Long helices with exposed leucines and methionines between charged side chains pose a mixed chemical problem: a partner has to cover greasy surface while accommodating the charges beside it. The site on Agamous-like MADS-box protein AGL8, a flowering-plant transcription factor, was of this kind, and the starting design was a 93-residue helical minibinder. All structures and binding effects described here were computed, and none was measured.

Target sequence: MGRGRVQLKRIENKINRQVTFSKRRSGLLKKAHEISVLCDAEVALIVFSTKGKLFEYSTDSCMERILERYERYSYSERQLLANDLEQNGSWTLEHAKLKARMEVLQKNQKHFMGEGLDSLGLKELQNLEQQLDSALKHIRTRKNQLMYESISELQRKDKALREQNSMLEKKVKEKEKELTQQAQWEQQNHTLDSSCSVLPQPMQPLNIGGSYQAGGNEREDGGSTPPQHRANALLPSWMLRHLNP

Starting binder: MADELLKMLSEIIEDLESLQSDIMELRRLLQAEEDGGDDDDDEEEIKKLRKRIKRKFPDAIDQDMDYLDLADIFKEKEEAEKEEEEEDDDDDD

Co-folded model of the target and the binder:
């Protein structure tokens, strides 16, 4: 009955708020324990009251270990977003400040319009003109500073991406060389076995490889193209048939 | 995000430039009127400019409020944030 009816709204009565906090906190601690035990999960729960009192639960009473695990996981995530997160954090804060400022300016522009302008004389208009010039200069300077910072950051990222691409292309080329050398090494091993049996001689006095078909049947096996192109030793038969239906 | 910030600043600049142009024209017309001009077209243009400036500025632009303190208010907000960062070191009590 109560699950679907609770509105998430701040409870106005302080005593009811304190009672609800105590009950809901106790329920959270029970659920954390249940998940920890029933699901064999590591759980950490941290609750600060509005007065700053700490309530906590941790699996095996080892909060430090779970927080250290969280820190290692968060560090890995932050490394993937490091350039963006720090910049986004700074830009997000700056963006929110400027957006709030812009909204105040626009609201003030609409709100402070009044009959005072009807009484402005020449000197007051000249003073307003000078103040507008100063404000425009400051805002234009800030815009230019943000633009230069954005361009410099994009140039840094572009350079880093180009260097990363160059390194990845080098790694791909090195892997292609390794795969080619591995295929050649395996072909050389097959050739050694076959050449012991298939060596051409002007006078076939010791042609022990007369029963070998590999040389004759795979004359196109000259290795000028297929072994280094296919890396057949690394692919299963079903995959080769898919590539060459 | 940087592109959105730059767009917002550009919009503010455009609004302020439009307001500046209207104020300059109003000042010019008032100067011509003070110099002895008696042109009914100028009086009607002055009336139009005052209405346009009134619409572009909030109602409470009066002698006591400097609507152009935008840069100073922005600077004060940056200084307050610097003081909060420095106070993190002073909160040993």
């Amino acid at each position: 009955m109560g699950r679907g009816r609770v509105q998430l709204k701040r409870i106005e009565n302080k005593i009811n708020r304190q009672v609800t906090f105590s009950k809901r906190r106790s329920g959270l601690l029970k659920k954390a324990h249940e998940i920890s035990v029933l699901c064999d999960a590591e759980v950490a729960l941290i609750v600060f009251s509005t007065k700053g009192k700490l309530f906590e639960y941790s699996t095996d009473s080892c909060m430090e270990r779970i927080l250290e695990r969280y820190e290692r996981y968060s560090y890995s995530e932050r490394q993937l977003l490091a350039n963006d997160l720090e910049q986004n954090g700074s830009w997000t804060l700056e963006h929110a400040k400027l957006k709030a400022r812009m909204e105040v300016l626009q609201k003030n522009q609409k709100h402070f319009m009044g009959e005072g302008l009807d009484s402005l004389g020449l000197k007051e208009l000249q003073n307003l003109e000078q103040q507008l010039d100063s404000a425009l200069k400051h805002i234009r300077t800030r815009k230019n500073q943000l633009m230069y910072e954005s361009i410099s950051e994009l140039q840094r990222k572009d350079k880093a991406l180009r260097e990363q691409n160059s390194m990845l292309e080098k790694k791909v080329k090195e892997k292609e060389k390794e795969l080619t050398q591995q295929a050649q090494w395996e072909q050389q091993n097959h050739t050694l076995d076959s050449s012991c049996s298939v060596l051409p001689q002007p006078m076939q006095p010791l042609n022990i490889g007369g029963s070998y078909q590999a040389g004759g049947n795979e004359r196109e096996d000259g290795g000028s193209t297929p072994p280094q192109h296919r890396a057949n030793a690394l692919l299963p038969s079903w995959m080769l048939r898919h590539l060459n239906p | 995000m940087a592109d959105e910030l730059l767009k917002m600043l550009s919009e503010i600049i455009e609004d302020l430039e439009s307001l500046q142009s209207d104020i300059m024209e109003l000042r010019r017309l008032l100067q011509a009127e003070e110099d002895g001009g008696d042109d009914d077209d100028d009086e009607e243009e002055i009336k139009k400019l005052r209405k346009r400036i009134k619409r572009k500025f909030p109602d409470a632009i009066d002698q006591d409020m400097d609507y152009l303190d935008l840069a100073d208010i922005f600077k004060e907000k940056e200084e307050a944030e610097k003081e909060e960062e420095e106070e993190d070191d002073d909160d040993d009590d």

## Round 1: position 55

Methionine in place of the binder's Arg55 was predicted to be neutral for binding. Neither side chain, on the second helix, made steady contact with the target. The pose shifted and binder Phe57 lost contact with target Leu117, at no apparent cost. The starting design was kept.

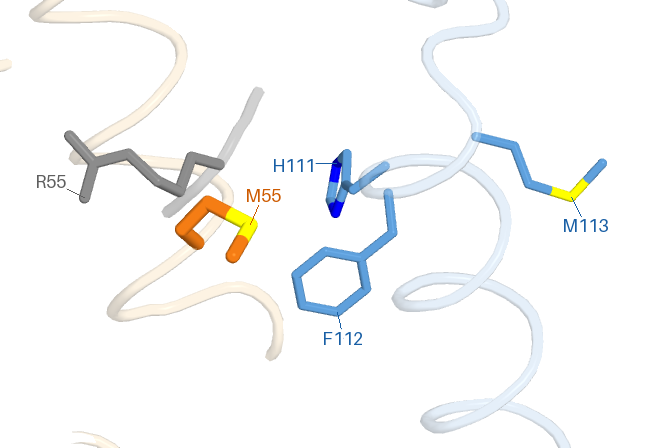
Methionine (orange) in place of Arg55 (gray), with target His111, Phe112 and Met113 in blue. Only one of the repeated predictions is pictured each time, with dashes for its possible hydrogen bonds; a bond that most other predictions lack is treated as absent in the text.

## Round 2: position 64

Methionine in place of the binder's Asp64 seemed to enhance predicted affinity. The aspartate, on the second helix, had no steady partner, whereas methionine settled against target Leu98, Met102 and Ile139. A flexible nonpolar chain probably suited this hydrophobic patch better than a carboxylate, which is costly to remove from water.

The pose also shifted: binder Ile23 gained contact with target Leu128 and Glu129, binder Arg27 packed against that same glutamate, and binder Phe57 left target Leu117. This became the best design so far.

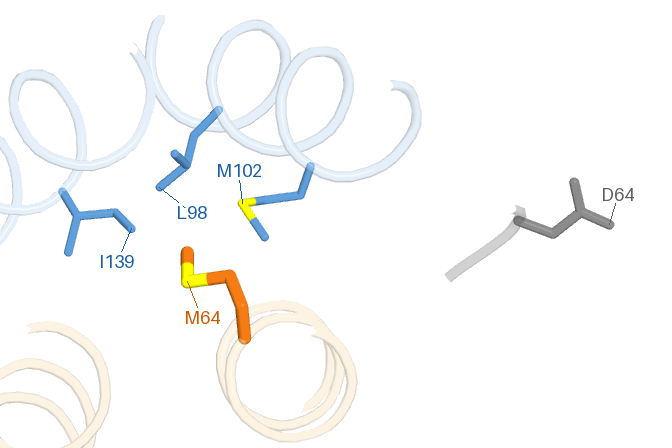
Methionine in place of Asp64, with the old binder laid onto the new pose beside target Leu98, Met102 and Ile139.

## Round 3: position 50

Putting lysine in place of the binder's Arg50 was expected to make binding no different. This second-helix arginine formed a salt bridge with target Asp118 and a hydrogen bond to the backbone of target Leu117. Lysine kept the bridge and rested against Leu117 instead, suggesting that either positive side chain could serve. Arginine stayed.

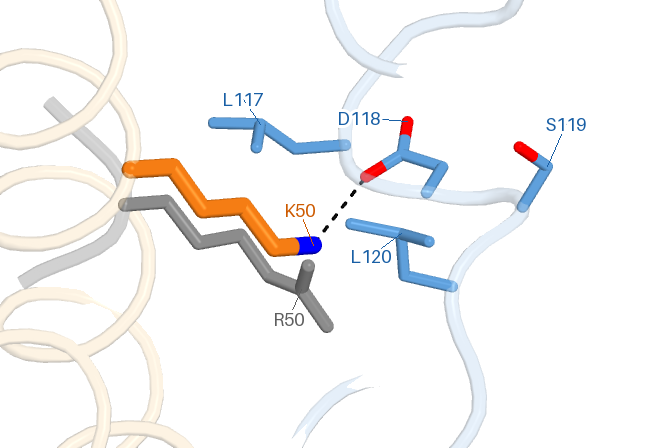
Lysine in place of Arg50, with target Leu117, Asp118, Ser119 and Leu120.

## Round 4: position 2

Arginine in place of the binder's Ala2 had a neutral predicted effect. Alanine, at the start of the first helix, had no steady contact. Arginine reached target Leu146 and Ser150 and formed a salt bridge with target Glu149. Ordering a long side chain near a chain end may have cost as much as these contacts returned. The substitution was dropped.

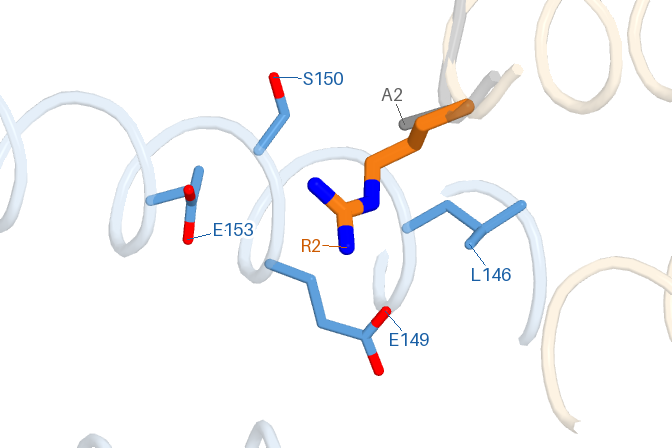
Arginine in place of Ala2, with target Leu146, Glu149, Ser150 and Glu153.

## Round 5: position 10

Leucine in place of the binder's Ser10 seemed to leave modelled affinity intact. The serine, on the first helix, hydrogen-bonded to target Lys143, while leucine lay against the same residue. Lysine offers both a charged tip and a hydrocarbon stem, so the trade may have been even. Binder Ile23 also lost contact with target Leu128. Serine was retained.

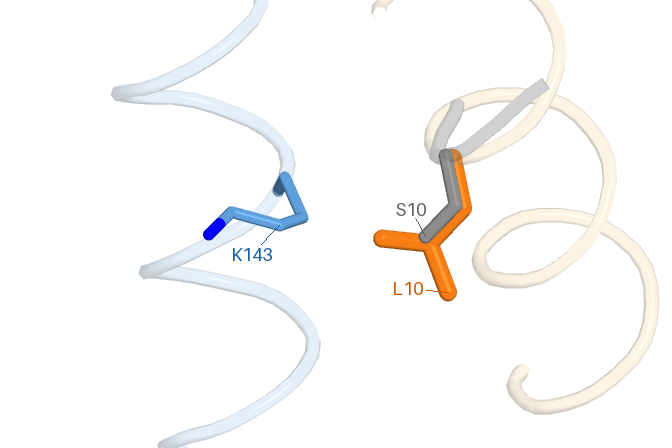
Leucine in place of Ser10, with target Lys143.

## Round 6: positions 20 and 72

Giving the binder leucine in place of Gln20 and glutamate in place of Asp72 was expected to make binding tighter. On the first helix, glutamine had only grazed target Glu129, Leu132, Asp133 and Leu136, whereas leucine packed against Glu129 and Leu132. On the second helix, glutamate preserved the aspartate's packing and hydrogen bond with target His95 and added a salt bridge to target Lys99. Binder Ile23 lost contact with target Glu129.

Better nonpolar cover and the longer reach of glutamate were both plausible causes, but neither substitution was tested alone. Both were carried forward with Met64 in the best design so far.

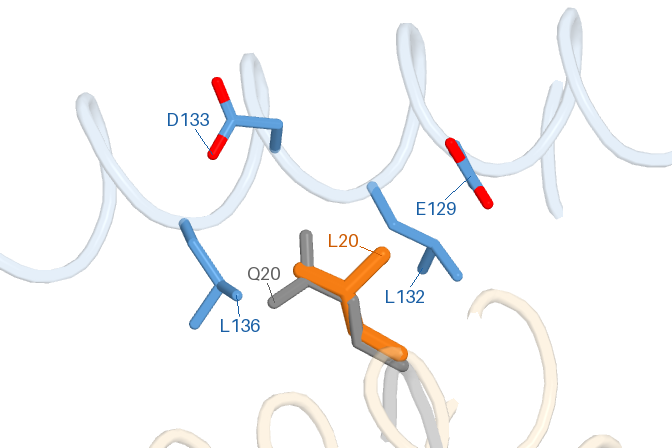
Leucine in place of Gln20, with target Glu129, Leu132, Asp133 and Leu136.

## Round 7: positions 65 and 75

Lysine in place of Met65 and histidine in place of Lys75, both on the binder's second helix, were together computed to be neutral for binding. Methionine had lain against target Met102, Glu103 and Gln106, and its replacement held no steady contact. Histidine reproduced Lys75's hydrogen bond to target Asn88 and its packing against target Trp91.

Elsewhere, binder Ile12, Ile23 and Pro58 picked up target Ile139, Glu129 and Met113, respectively, while binder Ile13 and Met64 lost target Lys143 and Leu98. Gains may have offset losses. Neither substitution was kept.

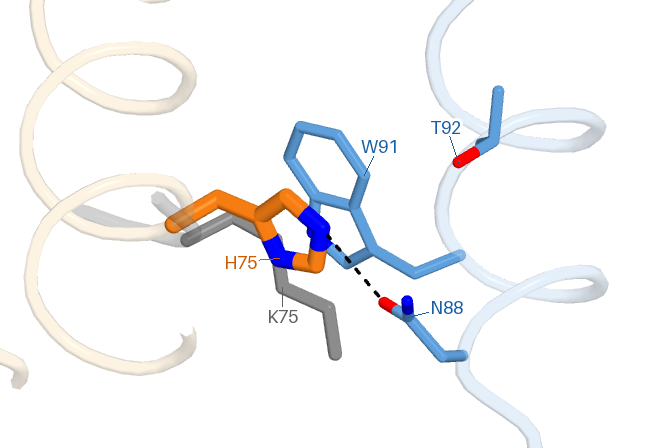
Histidine in place of Lys75, with target Asn88, Trp91 and Thr92.

## Round 8: positions 6 and 51

Isoleucine in place of the binder's Leu6, with glutamine in place of its Lys51, appeared to leave predicted affinity unchanged. Either isomer at position 6 on the first helix covered target Lys143, Leu146 and Met147. On the second helix, lysine had no steady partner and glutamine merely brushed target Leu117. The interface chemistry had hardly changed, and the pair was set aside.

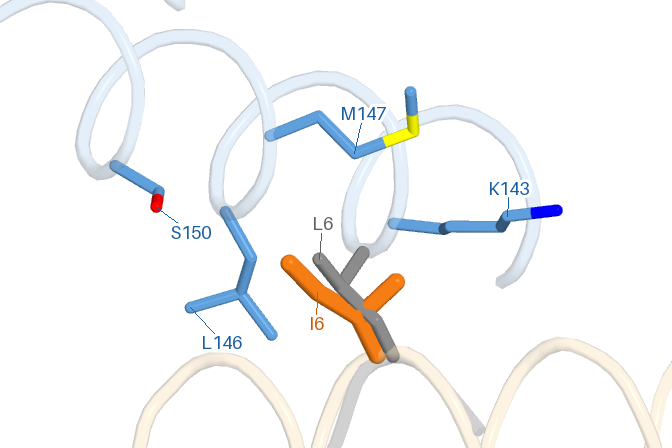
Isoleucine in place of Leu6, with target Lys143, Leu146, Met147 and Ser150.

## Round 9: positions 2 and 75

Giving the binder arginine in place of Ala2 and histidine in place of Lys75 made no clear difference to predicted binding. Where alanine had skimmed target Leu146 and Ser150, arginine packed against them and formed salt bridges with target Glu149 and Glu153. Histidine retained the lysine's interactions with target Asn88 and Trp91 and added packing against Asn88. Competition from water may have limited the value of the new charge pairs. The best design so far stood.

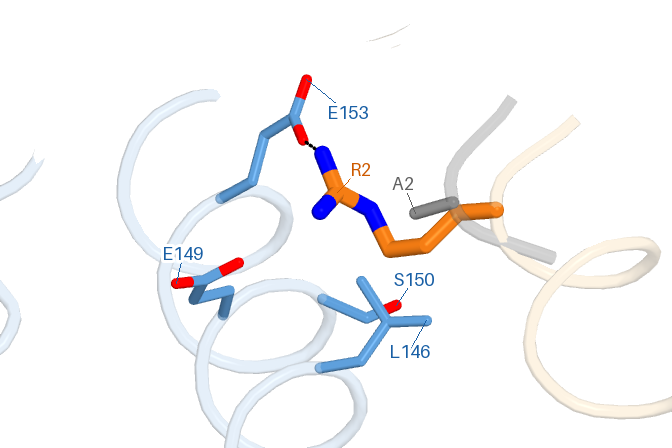
Arginine in place of Ala2, with target Leu146, Glu149, Ser150 and Glu153.

## Round 10: positions 54 and 75

The predicted effect of valine in place of Lys54 and histidine in place of Lys75, on the binder's second helix, was neutral. Valine touched target Met113 and Leu117 as lysine had, suggesting that the lysine's stem already supplied the nonpolar contact. Histidine again engaged target Asn88 and Trp91. Both lysines stayed.

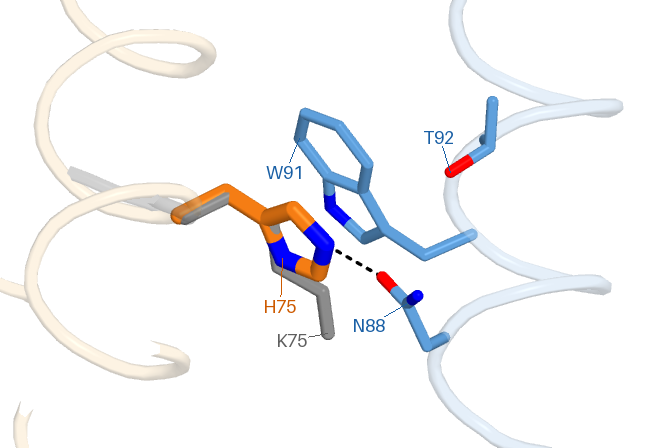
Histidine in place of Lys75, with target Asn88, Trp91 and Thr92.

## Round 11: position 65

Arginine in place of the binder's Met65 seemed to leave computed affinity intact. It kept contact with target Met102, lost target Glu103, and exchanged packing against target Gln106 for a hydrogen bond. Binder Ile12, Ile23 and Phe57 gained target Ile139, Glu129 and Leu105, respectively, while binder Ile13 and Met64 lost target Lys143 and Leu98. As with lysine earlier, changes elsewhere may have compensated, or this position may simply have been tolerant. Methionine was retained.

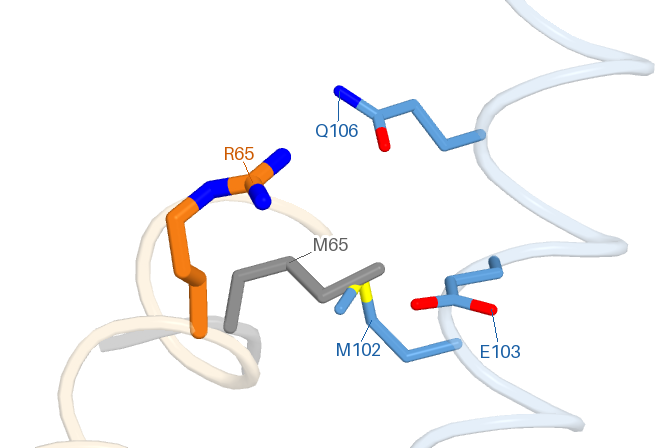
Arginine in place of Met65, with target Met102, Glu103 and Gln106.

## Round 12: position 2

Putting arginine in place of the binder's Ala2, this time alone on the best design so far, was expected to leave binding about the same. Alanine's glancing contacts gave way to packing against target Glu149 and Ser150 and salt bridges with Glu149 and Glu153. Complementary charge at this helix end again appeared to earn little, and alanine stayed.

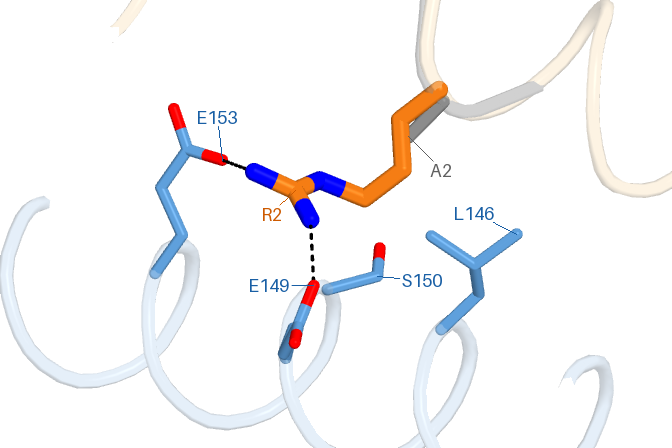
Arginine in place of Ala2, with target Leu146, Glu149, Ser150 and Glu153.

## Round 13: positions 31 and 72

Phenylalanine in place of the binder's Gln31 and tyrosine in place of its Glu72 were jointly predicted to be neutral. On the first helix, phenylalanine met target Leu122 just as glutamine had. Tyrosine lay against target Trp91 and His95 but gave up the hydrogen bond to His95 and the salt bridge to target Lys99. Binder Ile23 regained target Glu129. Aromatic packing may have made up for the lost polar interactions, although the pairing obscured individual effects. Neither substitution was adopted.

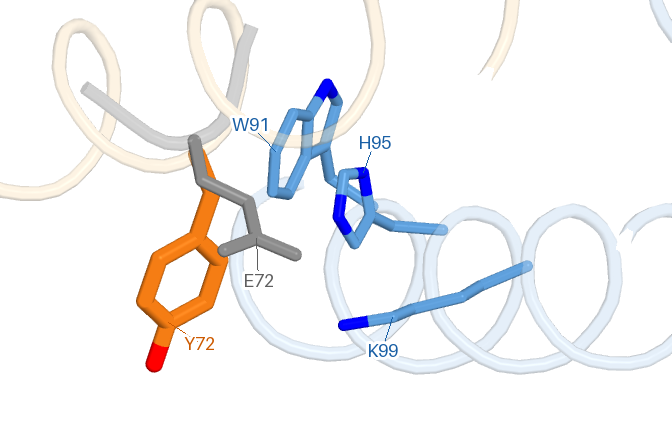
Tyrosine in place of Glu72, with target Trp91, His95 and Lys99.

## Round 14: position 75

Histidine alone in place of the binder's Lys75 appeared to preserve modelled affinity. It maintained the hydrogen bond to target Asn88 and the contact with target Trp91, and both it and binder Glu79 now packed against Asn88. Lysine and histidine apparently did much the same job, and lysine remained.

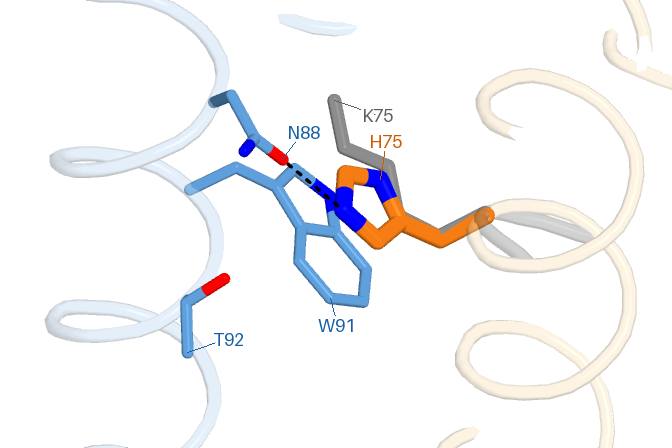
Histidine in place of Lys75, with target Asn88, Trp91 and Thr92.

## Round 15: position 50

Introducing lysine in place of the binder's Arg50 again made predicted binding no different. The salt bridge with target Asp118 survived, while packing replaced the backbone hydrogen bond to target Leu117. Binder Phe57 gained target Phe112, and binder Leu30 lost target Leu122. The conserved charge was probably sufficient, and arginine was kept.

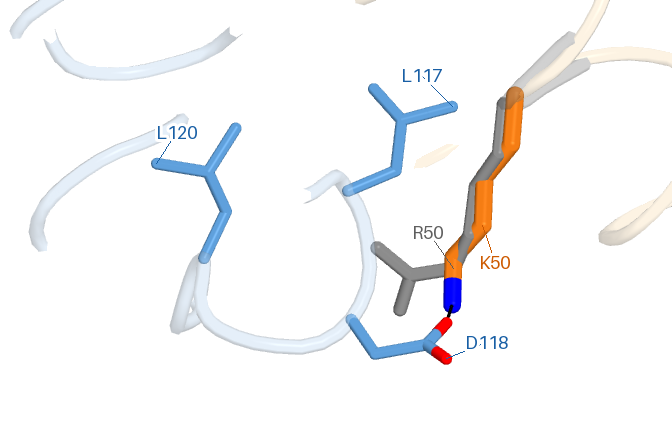
Lysine in place of Arg50, with target Leu117, Asp118 and Leu120.

## The best design overall

The design from round 6 finished best and was predicted to be far better than the start. It carried leucine in place of Gln20, methionine in place of Asp64 and glutamate in place of Asp72.

Final binder: MADELLKMLSEIIEDLESLLSDIMELRRLLQAEEDGGDDDDDEEEIKKLRKRIKRKFPDAIDQMMDYLDLAEIFKEKEEAEKEEEEEDDDDDD

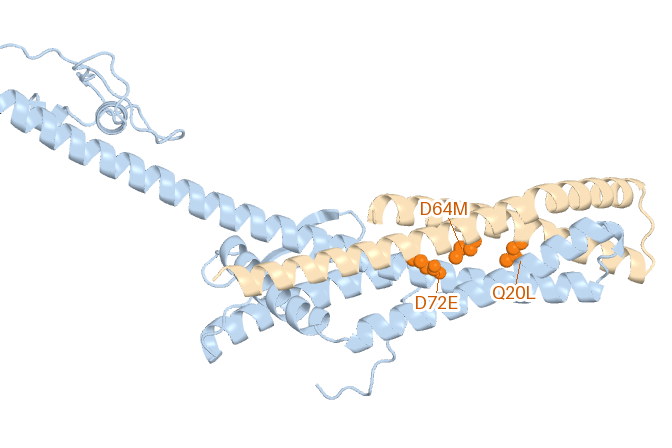
The final complex, with the target pale blue, the binder pale orange and side chains that differ from the start as orange spheres.

## What this target wants

The predictions favored nonpolar side chains against the target's exposed hydrophobic residues. The clearest case was binder Met64 against target Leu98, Met102 and Ile139. Along the binder's first helix, Leu6, Ile13, Leu16, Leu19, Leu20, Leu26 and Leu30 covered the target from Leu122 to Met147, while its Phe57, Ile61 and Leu68 contributed packing from the second helix. Most of these positions were never varied, so their importance was inferred from structure.

Around that core, the favored design matched charges: binder Glu17, Arg27, Arg50 and Glu72 paired with target Arg140, Glu129, Asp118 and Lys99, respectively. Leu20 and Glu72 were supported only as a pair. Binder position 50 accepted either arginine or lysine, and position 75 either lysine or histidine.

The predictions argued against leaving aspartate at binder position 64, beside the hydrophobic patch. They also gave no reason to pursue extra salt bridges from position 2, or to add hydrophobic side chains where these reached nothing, as at 55, or only exchanged one contact for another, as at 10.